The binder covered a stretch of cystatin-B, a cysteine protease inhibitor, running from the side of its helix, across the strands of its sheet, to the neighbouring loops and N-terminal segment.

The target sequence was: MMCGGSSATQPATAETQAIADQVKPQLEEQENKKYTIFKAVEFRSQVVAGTNYFIKVQVDDDEFVHIRVFQSLPHENKPLALSSYQTHKARHDELAYF

The starting binder, a nanobody, was: QVQLQESGGGLVQAGGSLRLSCAASGSKYLIIYMGWYRQAPGKEREFVAGITLDGKTYYADSVKGRFTISRDNAKNTVYLQMNSLKPEDTAVYYCAVLAFRRIGSGGNLGIAKTYWGQGTQVTVSS

The two are predicted to dock like this:
């Protein structure tokens, strides 16, 4: 990874959940769906001009979504953005870059 | 925590120059963005200049052409060369960095966070 760095997949933390929660409304709008379960389970990071977080989120007993969340550079003062996502993922689907 | 040490502030006459430095230390951090903010009495902290890991620079309109930001990645140090200083530049200047804390020996990165220095006073007399 030569675009400033990236990490391997890691267990989600409370900070990961906070990031997911900030973009949950954006995902619900795109999917026209309300998620009663929205538990971040793992994530990985990618340095770009800012940071991409790729987060695996549990939305039902055996249903996951992978979300990409963009955090802009500090001086840009922009909110976290849901930039892409993949639905209908399984528990063991690899959290890849997309 | 990353530790930030600013230096180079002081008193200078209008038209003069100063060079600020900020050294970031912390053995387990990847610093991806470094910058300078300033805060004058009674005003909100404002962005001055920033530089990314790959060298892209950003400047507030009020300082373009007068201030130059640069960094030394090997030393995790950012510099602000301030030329043609004006009384309006009087402020406490804060170093800020966006950094990942590395977790364990495997190169894992957590969530990037912004860390702030304690500030250095720049006073420009007329």
């Amino acid at each position: 990874m030569m675009c400033g760095g990236s990490s391997a997949t890691q267990p989600a933390t409370a900070e990961t959940q906070a990031i997911a929660d900030q973009v949950k409304p954006q995902l619900e709008e795109q999917e026209n769906k309300k998620y009663t379960i929205f538990k971040a389970v793992e994530f990985r990071s990618q340095v770009v001009a800012g940071t991409n977080y790729f987060i695996k989120v549990q939305v039902d007993d055996d249903e996951f979504v992978h979300i990409r969340v963009f955090q802009s550079l500090p001086h840009e003062n922009k909110p976290l953005a849901l930039s892409s996502y993949q639905t209908h993922k399984a528990r063991h689907d690899e959290l890849a870059y997309f | 925590q990353v530790q930030l040490q600013e230096s180079g502030g002081g008193l200078v006459q209008a038209g003069g120059s100063l060079r600020l430095s900020c050294a970031a230390s912390g053995s387990k951090y990847l610093i991806i963005y470094m910058g300078w903010y300033r805060q004058a009495p009674g005003k909100e902290r404002e962005f001055v200049a920033g530089i990314t890991l790959d060298g892209k620079t950003y400047y507030a309109d009020s300082v373009k052409g007068r201030f130059t930001i640069s960094r030394d990645n090997a030393k995790n140090t950012v510099y602000l060369q301030m030329n043609s200083l004006k009384p309006e530049d009087t402020a406490v200047y804060y170093c800020a960095v966006l950094a990942f804390r590395r977790i364990g020996s495997g190169g894992n990165l957590g969530i990037a966070k912004t860390y702030w220095g304690q500030g250095t006073q720049v006073t420009v007399s007329s």

All structures here were generated by a model, and all effects on binding were predicted from them rather than measured. Residues are numbered sequentially along each chain, not by an antibody scheme.

At the start, the binder's Y33 (CDR1), Y58 (CDR2) and framework residues Y37 and F47 gathered around target H75, while CDR3 reached across the sheet to the helix, where its K113 formed a salt bridge with target E15. Each variant was built on, and compared with, the best design so far, called the working design.

The first variant changed L to Y at position 109 in CDR3, and its predicted affinity came out ahead. Leucine had rested against target S7, whereas tyrosine lay against M1 and M2, keeping the backbone hydrogen bond to Q10. The ring's contact with the methionines probably outweighed the loss of a backbone bond from binder G110 to target S45. Y109 was kept.

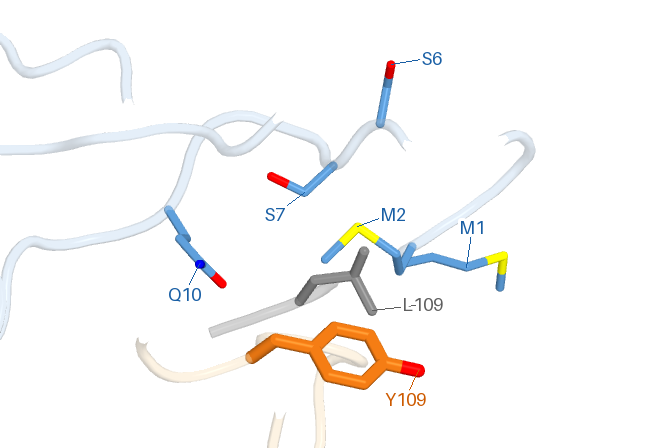
L to Y at position 109, with the old side chain gray, the new one orange, and target M1, M2, S7 and Q10 blue. Here and below, any dashes link polar atoms that lie close in one sampled model; the description keeps to bonds found in a majority of the models.

With Y to F at position 33 and I to V at position 111, the binder ended up binding far worse in the prediction. Phenylalanine still touched target L73, P74 and H75, but without a hydroxyl it lost the hydrogen bond to H75. In CDR3, the shorter valine retained target E15, I19 and Y53 but not F43. Either loss could have been responsible, and the pair was dropped.

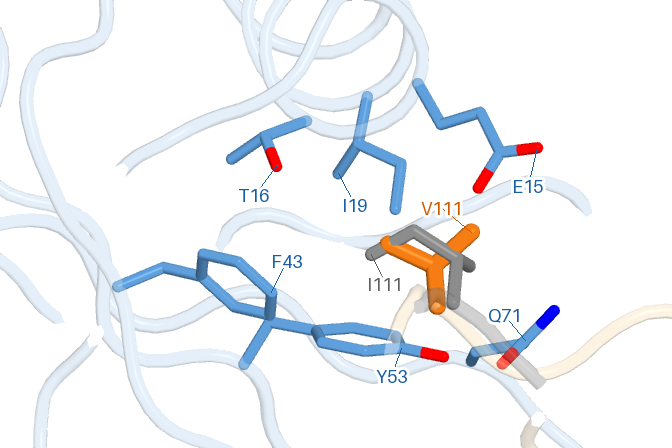
I to V at position 111, among target E15, I19, F43 and Y53.

Grafting N to T at position 108 onto the working design loosened its modelled grip. Both CDR3 residues leaned on target Q10, but binder A112 lost a backbone hydrogen bond to target Q71. The branched threonine may have shifted the loop, so asparagine stayed.

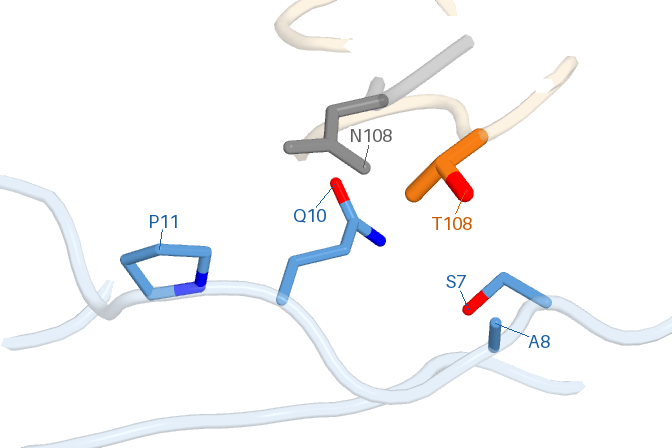
N to T at position 108, near target S7, A8 and Q10.

Incorporating Y to K at position 33 and F to Y at position 100 was predicted to reduce affinity sharply. The model could not place this binder reliably. Y33 had lain against the target's H75 loop, and F100, in CDR3, against target M2, S45, V47 and T51. Losing the first ring or burying a hydroxyl on the second might have been costly, and neither substitution was retained.

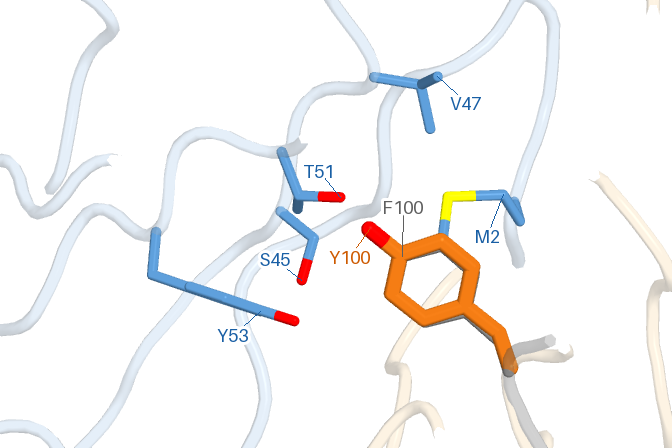
F to Y at position 100, overlaid on the earlier pose beside target M2, S45, V47 and T51.

G to N at position 107, in CDR3, was predicted to be beneficial for binding. Glycine had offered a backbone hydrogen bond to target M1. Asparagine instead bonded to the backbone of target S6, rested on S7, and paired its own backbone with that of A8. A small amide plausibly suited this segment's exposed peptide groups. Binder A112 again lost its bond to target Q71, so that loss need not be decisive. N107 joined the working design.

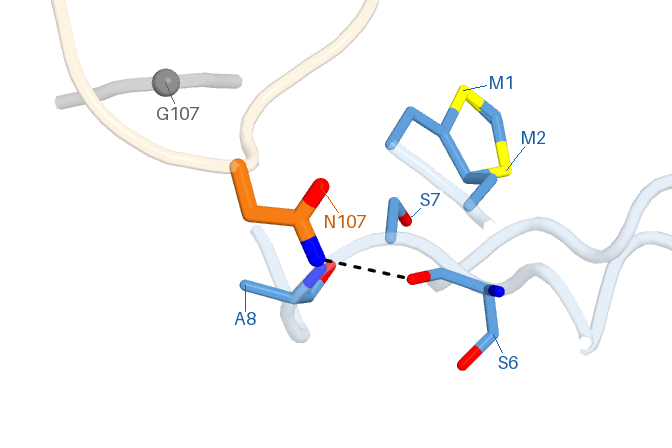
G to N at position 107, with the old binder overlaid on the new pose near target M1, S6, S7 and A8.

Taken on its own, I to L at position 111 appeared neutral for computed binding. Leucine preserved the contacts with target I19, F43 and Y53 and added E15, suggesting that this patch accepted either shape of an equally large hydrophobic group. Binder Y109 gained a hydrogen bond to the backbone of target M2, while binder L30 left target M1. Isoleucine remained.

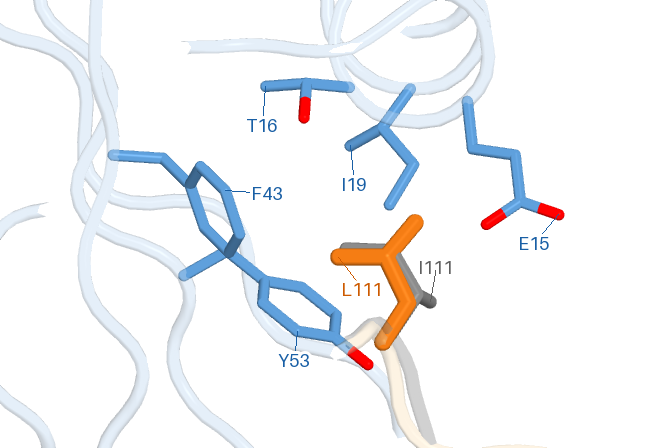
I to L at position 111, among target E15, I19, F43 and Y53.

The predicted affinity of the variant with N to F at position 108 and I to T at position 111 came out behind. Phenylalanine traded target Q10 for G5, S6, S7, S45 and V47, and threonine kept isoleucine's neighbours while hydrogen bonding to E15. Despite further gains elsewhere, binder N107 lost its hold on target S6 and S7. That disruption, or a polar group in a largely hydrophobic patch, may have outweighed the new contacts. Both were discarded.

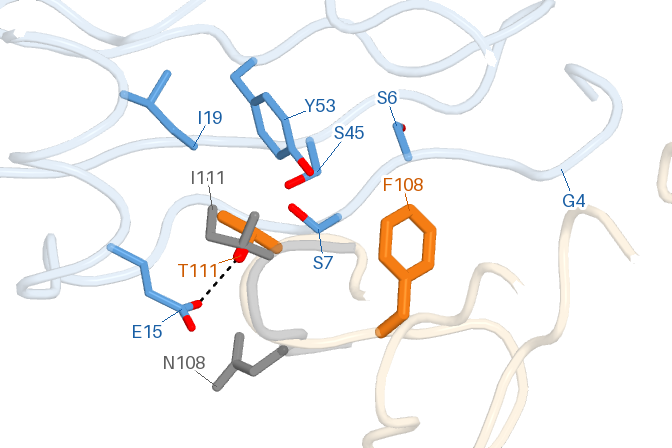
N to F at position 108 and I to T at position 111, with target S6, S7, E15, I19, S45 and Y53.

As for Y to R at position 33 with I to K at position 111, modelled binding ended up far worse. No dependable arrangement emerged. Charged side chains had replaced the ring against target L73, P74 and H75 and the hydrocarbon against I19, F43 and Y53, and either would presumably have been costly to bury. The working design stood.

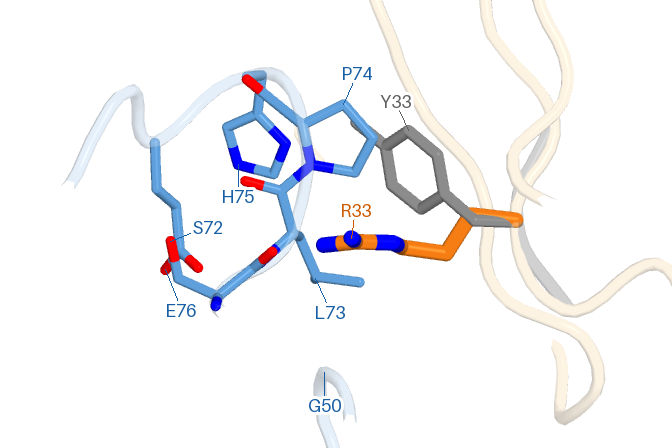
Y to R at position 33, overlaid on the earlier pose beside target L73, P74 and H75.

Introducing T to I at position 52 and F to L at position 100 improved the predicted grip. In CDR2, threonine had only grazed target L73, whereas isoleucine settled against both A49 and L73, a natural nonpolar match. Leucine gave up the phenylalanine's packing and merely brushed target M2, S45 and V47. The contacts pointed toward position 52, but no variant separated the two, and both were carried forward.

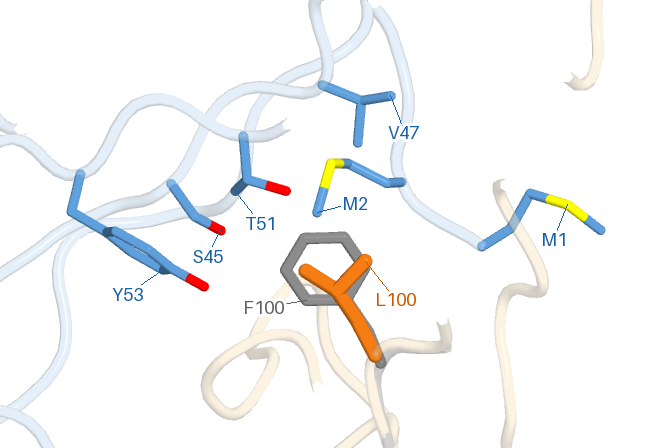
F to L at position 100, near target M1, M2, S45, V47 and T51.

Incorporating A to N at position 112, in CDR3, was expected to reduce affinity greatly. The alanine backbone had hydrogen bonded to target Y53 and, since the last improvement, to Q71 again. The variant gave no trustworthy complex, perhaps because so close an approach left little room for a larger side chain. Alanine stayed.

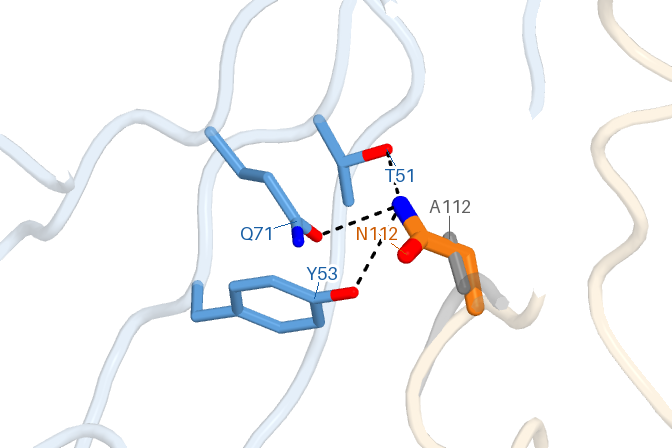
A to N at position 112, beside target T51, Y53 and Q71.

L to W at position 98, in CDR3, was predicted to be strongly detrimental. Leucine had touched target P74, and tryptophan added G50, Q71 and L73, but binder A112 lost its bond to Q71. The bulky indole may have crowded the interface, and it was rejected.

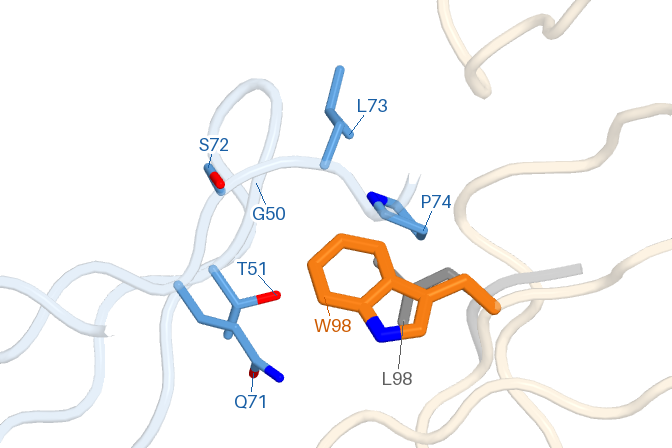
L to W at position 98, near target G50, Q71, L73 and P74.

By itself, I to V at position 103 appeared to leave predicted binding about the same. This CDR3 isoleucine had only skimmed target Q10, and valine made no lasting contact, so little seemed to be at stake. The substitution was not adopted.

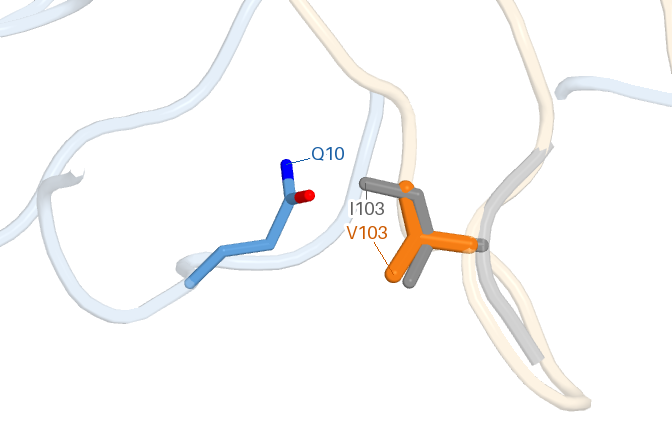
I to V at position 103, with target Q10.

With G to Y at position 110, computed affinity came out far behind. This CDR3 glycine had no persistent target contact, and the variant could not be positioned with confidence, so contacts did not explain the result. The loop may have needed glycine's flexibility or small size, and glycine was retained.

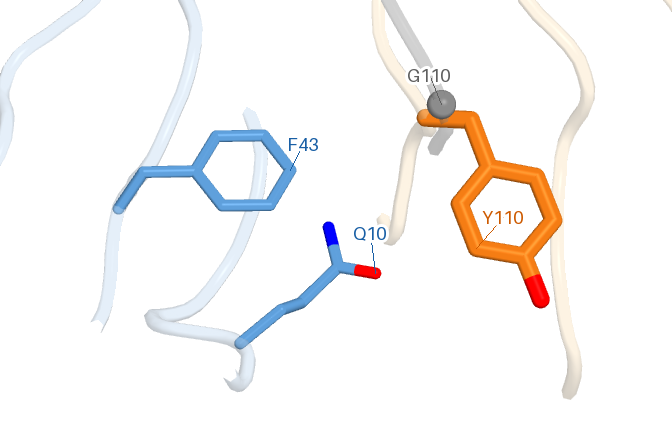
G to Y at position 110, near target Q10 and F43.

As for A to P at position 112, the binder ended up with much weaker predicted binding. Proline lay against target T51 and Y53, but the backbone bonds to Y53 and Q71 vanished. Proline lacks an amide hydrogen and restricts the backbone, so, like asparagine, it probably spoiled a close fit. It was set aside.

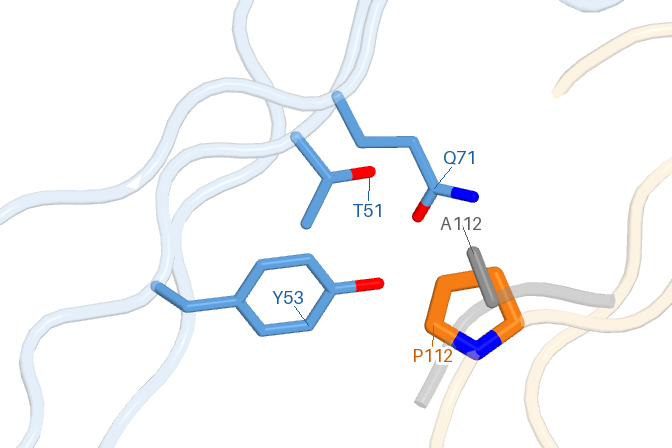
A to P at position 112, beside target T51, Y53 and Q71.

Grafting I to L at position 32, in CDR1, onto the working design greatly loosened its modelled grip. Leucine kept target V47 and added G50. Although some CDR3 contacts appeared, binder L30 left target M2, and binder N107 came away from S6 and S7. The altered branching may have disturbed the fit along the N-terminal segment, and isoleucine stayed.

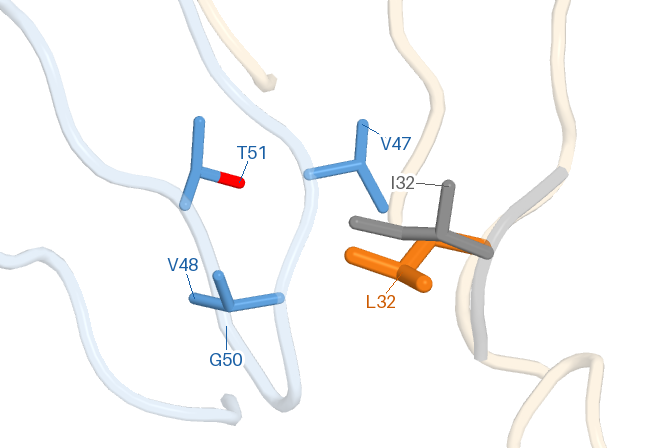
I to L at position 32, near target V47, V48, G50 and T51.

Incorporating Y to N at position 58 and A to K at position 112 was predicted to cut affinity severely. No reliable complex resulted. The pair removed a ring from target L73 and H75 and put a long, charged side chain where alanine had approached Y53 and Q71. Either might have sufficed, and neither was kept.

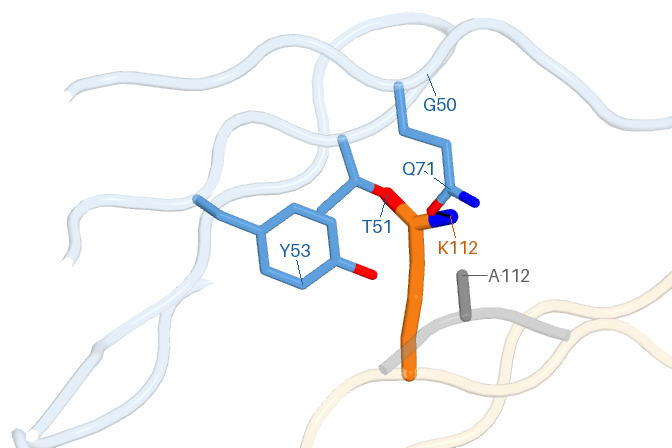
A to K at position 112, beside target G50, T51, Y53 and Q71.

The best design overall combined T to I at position 52, F to L at position 100, G to N at position 107 and L to Y at position 109. It was predicted to bind far better than the start, through a confidently modelled interface.

Its sequence was: QVQLQESGGGLVQAGGSLRLSCAASGSKYLIIYMGWYRQAPGKEREFVAGIILDGKTYYADSVKGRFTISRDNAKNTVYLQMNSLKPEDTAVYYCAVLALRRIGSGNNYGIAKTYWGQGTQVTVSS

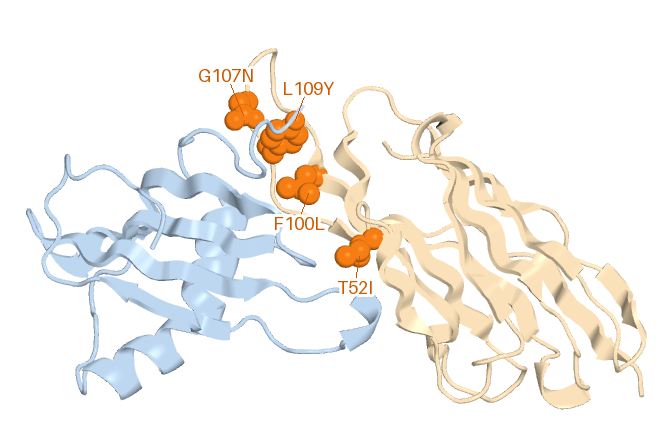
The final complex, with the target pale blue, the binder pale orange, and side chains differing from the start as orange spheres.

Along the target's N-terminal segment, the predictions favored an amide at binder position 107 to bond with the backbone and a tyrosine at 109 to meet the methionines. Around target L73 to H75, they favored designs with tyrosines at binder positions 33 and 58 and a nonpolar isoleucine at 52, accompanied by leucine at 100, although these positions were only changed in paired substitutions. Toward the helix and sheet, they favored isoleucine or leucine at binder position 111 and a small alanine, its backbone free to bond, at 112. They also favored leaving binder I32, L98, N108 and G110 alone. They disfavored bulk at 98, 110 and 112, proline at 112, and variants that put charge at 33 or 111.